Target, a DNA methyltransferase from Comamonadaceae (possibly a single domain): MRFLSLQYLTIHPIERKSTTAAADGAAHETFTVKLKNYVLLSPEAINQDDAKRIKLQAVINQEPLALIEYWAVDPDYDGRVFRSVWQDYRGNTANDGDALRVVTQAVVTTTAKPGPRKVCVRVVDVFGFEAEVVGIVGAT

Starting design, a 63-residue minibinder: GRIELRFPFPDDEDIQGSITLTFEADGEPTEADLEEMRRFVRASGFPRVAERFERWLREYRAR

A model of the two together, with the target as the first chain:
Amino acid sequence: MRFLSLQYLTIHPIERKSTTAAADGAAHETFTVKLKNYVLLSPEAINQDDAKRIKLQAVINQEPLALIEYWAVDPDYDGRVFRSVWQDYRGNTANDGDALRVVTQAVVTTTAKPGPRKVCVRVVDVFGFEAEVVGIVGAT
Amino acid sequence: GRIELRFPFPDDEDIQGSITLTFEADGEPTEADLEEMRRFVRASGFPRVAERFERWLREYRAR
Repeated sequence: MRFLSLQYLTIHPIERKSTTAAADGAAHETFTVKLKNYVLLSPEAINQDDAKRIKLQAVINQEPLALIEYWAVDPDYDGRVFRSVWQDYRGNTANDGDALRVVTQAVVTTTAKPGPRKVCVRVVDVFGFEAEVVGIVGAT
Repeated sequence: GRIELRFPFPDDEDIQGSITLTFEADGEPTEADLEEMRRFVRASGFPRVAERFERWLREYRAR
């Protein structure tokens, strides 16, 4: 077995807000998901001397999410099957005008549901490594 | 092929996170592999990553 990488992903607390009933009469909820940090450690990073490693860390601290190629949100994750309701990727301008980076915040609207929600966030970096966070958003 | 081990962080903070370790699988990790991973984790400069990795490593070695 050969170690390839460690992927560390964190998100801010997920916000859950009720919205006014839509034109179809159904209640809706909006989830706000914000990425916080994404850190990739690889064998190439070990081979850096201390000066280069400090410089790389300073760049990561300045742009902590720069390695992300694609990320997606399932606001009603059942624990088994991921259904991407919202996504962003490099080259996409549908969420903002910056095709060079993904957005760092997702605002996802879905049909309201009582009780706690599992919100699954999946990330793929420019090297094809993956990370996932499942947040549980409080019962109301 | 690749194997992913994922460790979620539901802790006493509101922040949700995970560590994913990705391997090229052809056997169990050697002690040298484990020490290489420890070096990576320490170089990250993220105390939560280091703390979770040391817990995982301790449990892994106890098997």

The binder's second strand pairs with the target's N-terminal strand, from Arg2 to Ile11. Its first helix lies against target Phe3 and Leu41 to Pro43, and its first strand approaches target Glu130 and Glu132. All structures and binding effects described here, however plausible, are only computed predictions. Changes are always in the binder, and the residues they touch are the target's.

The first variant changes glutamate 4 to glutamine and glutamine 16 to methionine. The glutamate lies near the like-charged Glu130, and the original glutamine packs on Ile11 and Gly135. The variant is expected to bind about as well as the start. The charge conflict disappears and the methionine reaches Ile14, but binder Thr22 loses its hydrogen bond to Gln7. Neither change is kept.

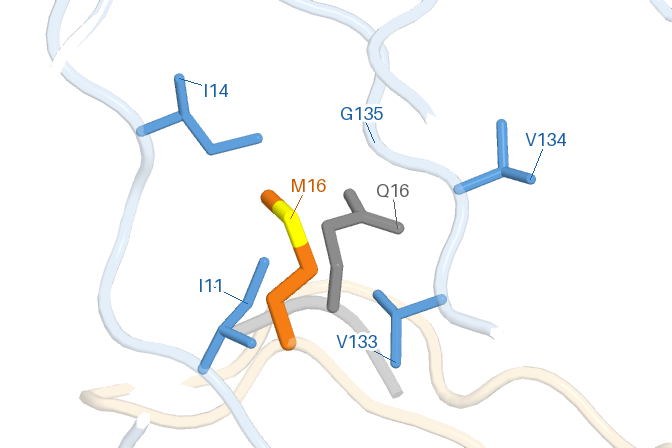
Glutamine 16 to methionine near Ile11, Ile14 and Gly135, with the old side chain gray, the new one orange and target residues blue. Only one of the repeated predictions is pictured each time, with dashes for its possible hydrogen bonds; only those that persist from model to model count as bonds in the text.

Arginine 2 to isoleucine and threonine 22 to histidine alter two residues that pack on Leu4; the threonine also touches Phe129 and hydrogen-bonds to Gln7. Predicted binding is essentially unchanged, and the start stands. Both replacements still meet Leu4, and the histidine bonds to Ser5 instead, perhaps an even trade.

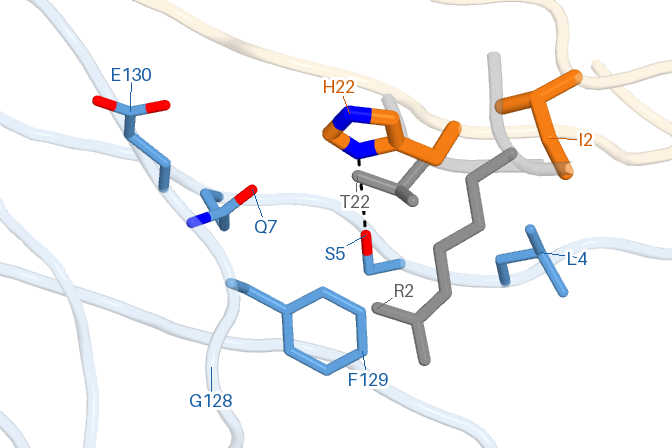
Threonine 22 to histidine and arginine 2 to isoleucine, with target Leu4, Ser5, Gln7 and Phe129.

The next variant combines arginine 6 to tryptophan, glycine 27 to phenylalanine and valine 49 to tyrosine. The arginine rests on Glu132, the glycine grazes Met1, and the valine, in the second helix, contacts Leu6 and Tyr8. It is expected to be a much weaker binder and is dropped. No reliable complex emerges, so crowding by the new rings is only a guess.

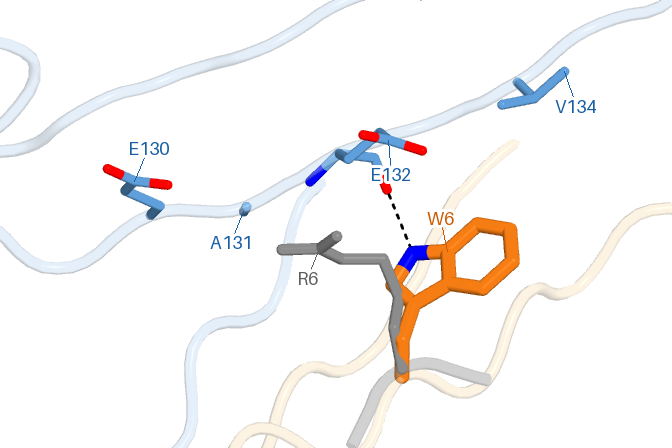
Arginine 6 to tryptophan, with target Glu130, Ala131 and Glu132.

Glutamate 4 to aspartate shortens the acid near Glu130, while phenylalanine 40 to tyrosine modifies a first-helix ring lying on Phe3, Leu41, Ser42 and Pro43. This variant is expected to be a stronger binder and becomes the best design so far. The tyrosine leaves Phe3, reaches Ile46 and hydrogen-bonds to the Ser42 backbone. Since the aspartate retains the charge conflict, the tyrosine is the likelier contributor, though it is not tested alone.

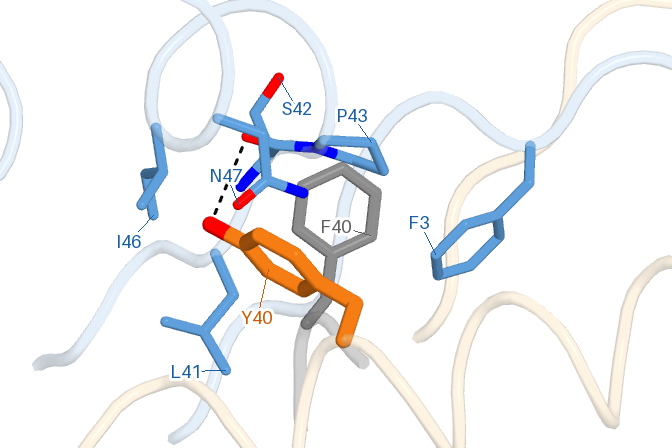
Phenylalanine 40 to tyrosine, with target Phe3, Leu41, Ser42, Pro43 and Ile46.

Leucine 21 to isoleucine, phenylalanine 23 to methionine and aspartate 26 to tyrosine follow. The leucine touches Leu6, the phenylalanine covers Met1 to Phe3, and the aspartate skims Met1. A weaker binder is expected, so all are discarded. The isoleucine adds Phe3, but the methionine holds only Met1, suggesting that it covers this surface less well than a ring.

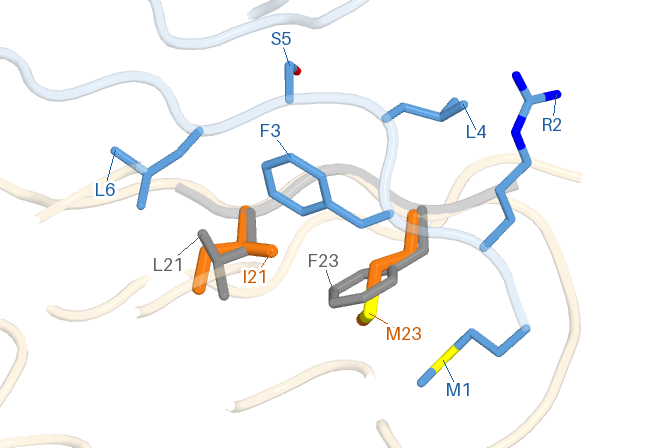
Phenylalanine 23 to methionine and leucine 21 to isoleucine, beside target Met1 to Leu6.

Threonine 20 to isoleucine replaces a strand residue paired with Gln7, and tyrosine 40 to phenylalanine removes the hydroxyl from the ring by Ser42. The pair is expected to make a much weaker binder and is set aside. Strand pairing survives, but the ring loses Ser42 and Ile46. Either lost hydroxyl could matter.

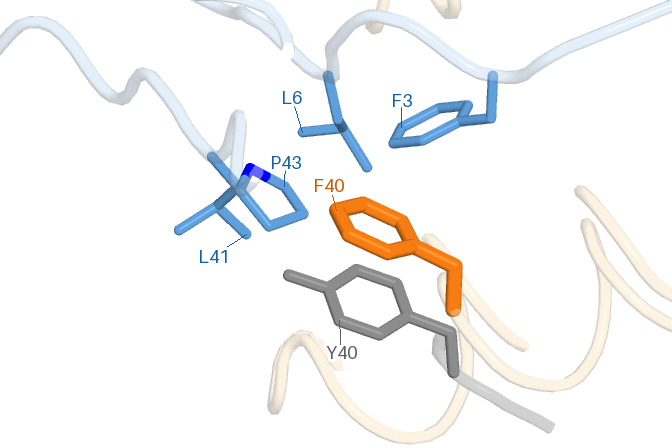
Tyrosine 40 to phenylalanine near target Phe3, Leu41 and Pro43, with the old binder overlaid on the new pose.

Aspartate 14 to tryptophan, at a loop position just brushing Pro13, accompanies tyrosine 40 to asparagine on the Leu41 to Ile46 patch. Binding is expected to be far weaker, and neither change stays. The tryptophan settles on Pro13, but the asparagine touches only Phe3, probably being too small and polar to fill the patch.

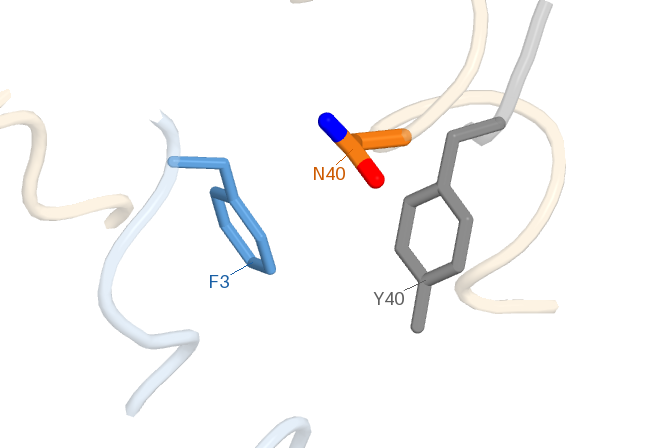
Tyrosine 40 to asparagine beside target Phe3, with the old binder overlaid on the new pose.

Another variant takes glutamine 16 to lysine, leucine 21 to phenylalanine and glutamate 28 to glutamine. The old residues touch Ile11, Leu6 and, marginally, Met1, respectively. It is expected to be neither stronger nor weaker and is not adopted. Those contacts persist and the phenylalanine adds Phe3, so these positions appear tolerant.

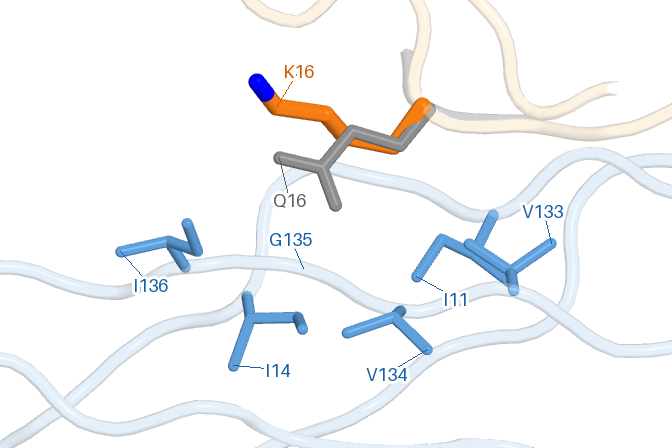
Glutamine 16 to lysine, with target Ile11, Ile14 and Gly135.

Serine 18 to aspartate is combined with tyrosine 40 to lysine. The serine pairs with Leu9 and hydrogen-bonds to the Glu132 backbone, while the tyrosine covers Leu41 to Pro43 and Ile46. The result is expected to be a much weaker binder and is rejected. The aspartate puts negative charge beside Glu132, pairing with Leu9 and Ile11 is lost, and the lysine reaches only Phe3. Both changes plausibly contribute.

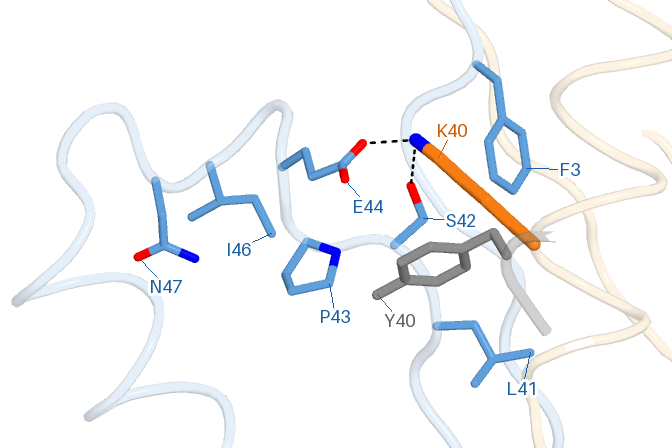
Tyrosine 40 to lysine, with target Phe3, Leu41, Ser42, Pro43 and Ile46.

At the end of the second strand come glutamate 24 to glycine and alanine 25 to phenylalanine. The glutamate pairs with Arg2 and packs on Leu4, and the alanine touches Met1. A stronger binder is expected, and both changes enter the best design so far. The glycine's backbone bonds to both Arg2 and Phe3, the phenylalanine lies on Met1, and binder Arg6 forms a salt bridge with Glu132. Glycine's flexibility may let the target's N-terminus settle differently, since binder Phe23 and Tyr40 now both meet Leu4.

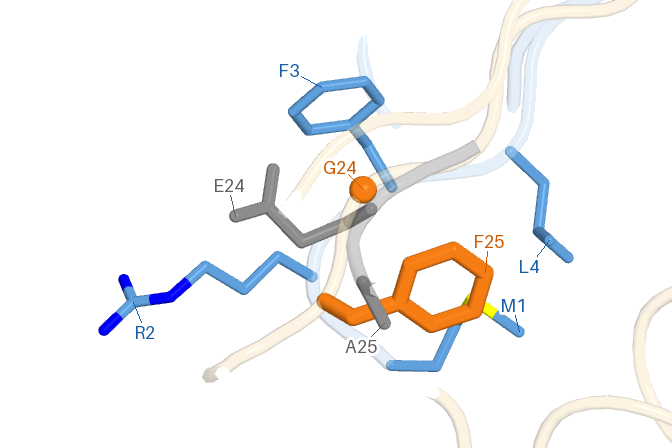
Glutamate 24 to glycine and alanine 25 to phenylalanine, with target Met1 to Leu4.

Phenylalanine 9 to tryptophan and phenylalanine 23 to histidine exchange rings that pack on Tyr8 and Thr10, and on Leu4, respectively. This variant is expected to be a far weaker binder and goes no further. The new rings keep those partners, but binder Gly24, Phe25 and Asp26 lose contacts with Met1 and Arg2. The more polar histidine may unsettle that end of the strand.

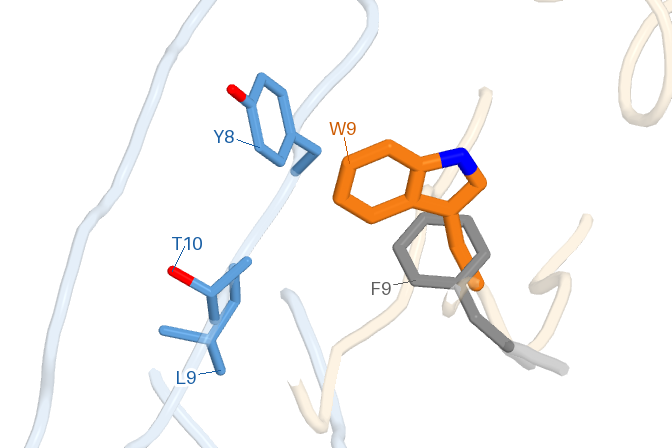
Phenylalanine 9 to tryptophan, with target Tyr8, Leu9 and Thr10.

Glutamate 13 to serine, glycine 17 to proline and tyrosine 40 to histidine come next. The glutamate has no lasting partner, and the glycine lightly touches Leu9, Thr10 and Val133. The tyrosine packs on Leu4 to Leu6 and bonds to the Leu6 and Leu41 backbones. Comparable binding is expected, so the best design so far stands. The histidine keeps only Leu4 and pairing with Leu9 and Ile11 disappears, but new contacts, including the proline's with Val133, may compensate.

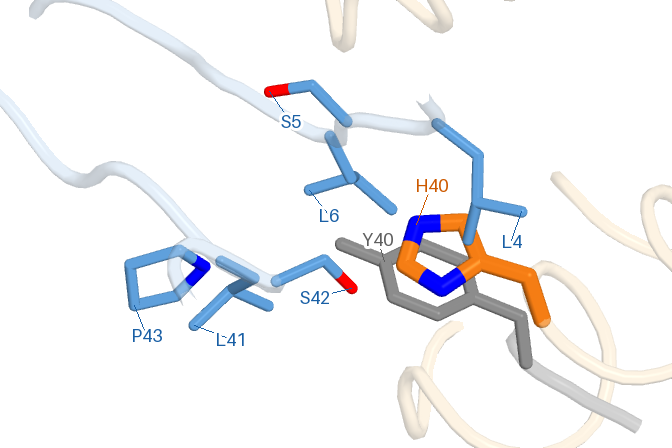
Tyrosine 40 to histidine, with target Leu4, Ser5, Leu6 and Leu41.

Glutamate 13 to serine, again away from the target, joins threonine 20 to valine opposite Gln7 and glutamate 36 to tyrosine on Met1 and Leu4. The combination is expected to be a much weaker binder and is abandoned. The replacements keep their contacts and the tyrosine bonds to Asn47, yet binder Arg6 loses Glu132. As with isoleucine, a nonpolar residue at position 20 may suit its polar surroundings poorly.

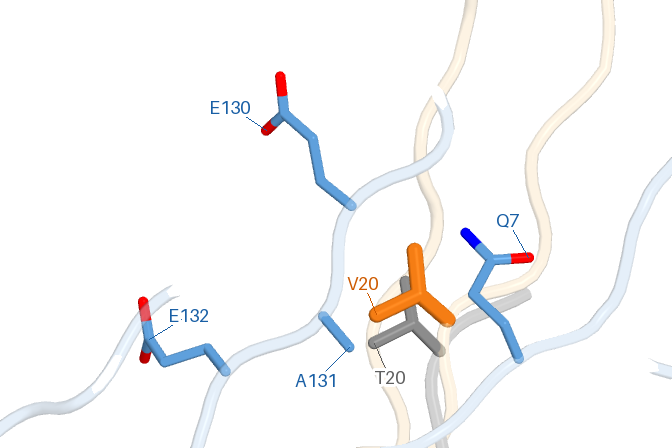
Threonine 20 to valine, with target Gln7, Glu130, Ala131 and Glu132.

Isoleucine 19 to lysine, phenylalanine 23 to tryptophan and phenylalanine 46 to valine alter hydrophobic residues that together cover Leu4, Leu6 and Tyr8. The expected outcome is a far weaker binder, and none is retained. The complex cannot be modelled with confidence, although burying a lysine against Leu6 would likely be costly.

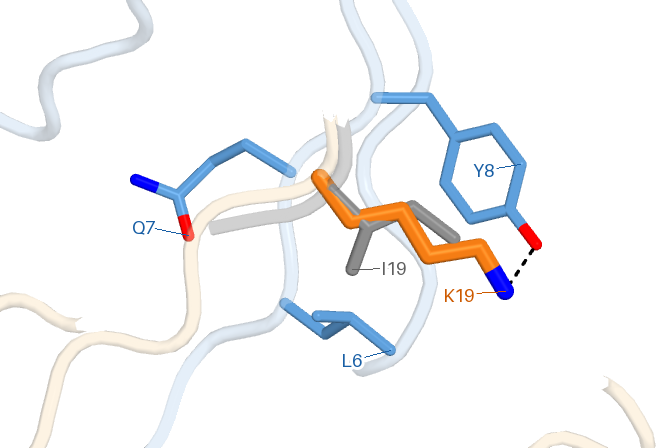
Isoleucine 19 to lysine, with target Leu6, Gln7 and Tyr8.

A further variant changes arginine 2 to glutamine, threonine 20 to asparagine and tyrosine 40 to phenylalanine. The arginine grazes Gly128 and Glu130, the threonine pairs with Gln7, and the tyrosine lies along Leu4 to Leu6. It is expected to be a stronger binder and becomes the best design so far. The glutamine hardly engages, but the asparagine hydrogen-bonds to the Gln7 and Glu132 backbones and packs on Ala131. The phenylalanine spans Leu4 to Leu6, Ser42, Pro43 and Ile46. Bridging the target strands may help, and the tyrosine's hydroxyl appears dispensable in this setting.

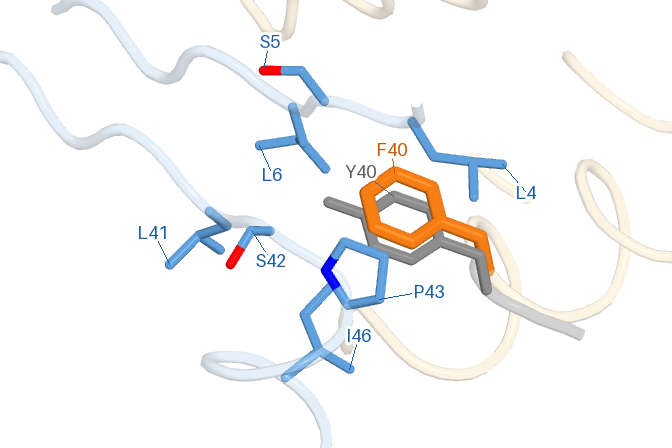
Tyrosine 40 to phenylalanine, with target Leu4, Leu6, Ser42, Pro43 and Ile46.

Isoleucine 15 to glycine removes a loop side chain from Thr10, and asparagine 20 to glutamine lengthens the one linking Gln7 and Glu132. An equally strong binder is expected, and the changes are not kept. The glutamine retains only backbone pairing with Gln7, while binder Asp11 gains Thr10 and a salt bridge with Lys36. Either this offsets the losses or the asparagine's bonds are not essential.

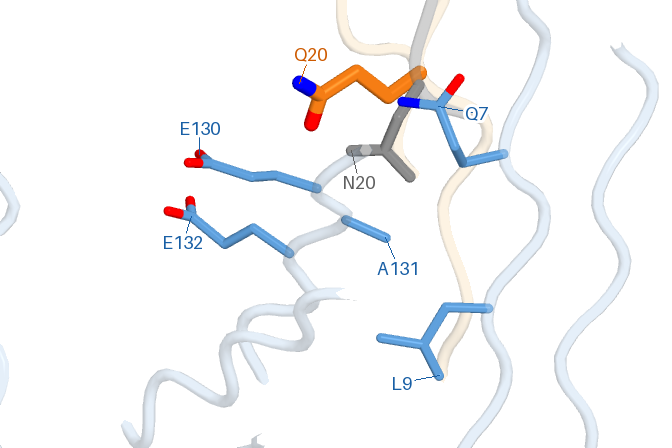
Asparagine 20 to glutamine, with target Gln7, Ala131 and Glu132.

The best design overall carries Gln2, Asp4, Asn20, Gly24 and Phe25, with Phe40 restored. It has a confidently modelled interface and is expected to be a much stronger binder than the start: GQIDLRFPFPDDEDIQGSINLTFGFDGEPTEADLEEMRRFVRASGFPRVAERFERWLREYRAR

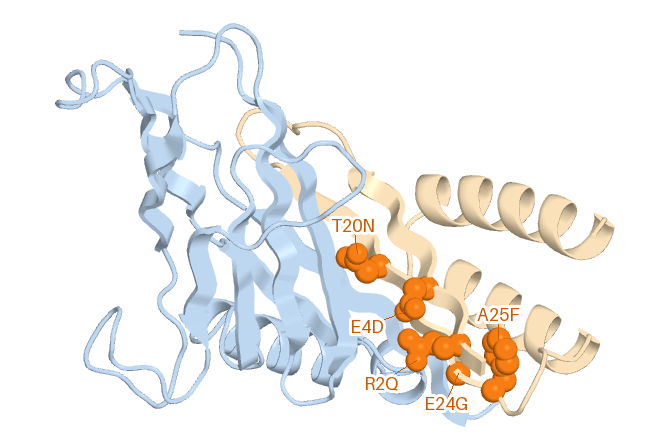
The final complex, with the target pale blue, the binder pale orange and side chains that differ from the start as orange spheres.

The predictions favor a binder strand, positions 16 to 24, paired along target Arg2 to Ile11. Hydrophobic residues at binder positions 19, 21, 23 and 46 cover Leu4, Leu6 and Tyr8, and glycine 24 with phenylalanine 25 suits the target's N-terminus. Position 40 favors an aromatic ring, preferably phenylalanine or tyrosine, reaching toward Pro43 and Ile46. Near target Glu132, the preference is for arginine at 6, serine at 18 and a neutral polar residue at 20, while positions 2 and 16 are permissive. Because changes came in groups, the cautions are inferences: avoid lysine at 19, acid at 18, valine or isoleucine at 20, asparagine or lysine at 40, and replacing phenylalanine 23.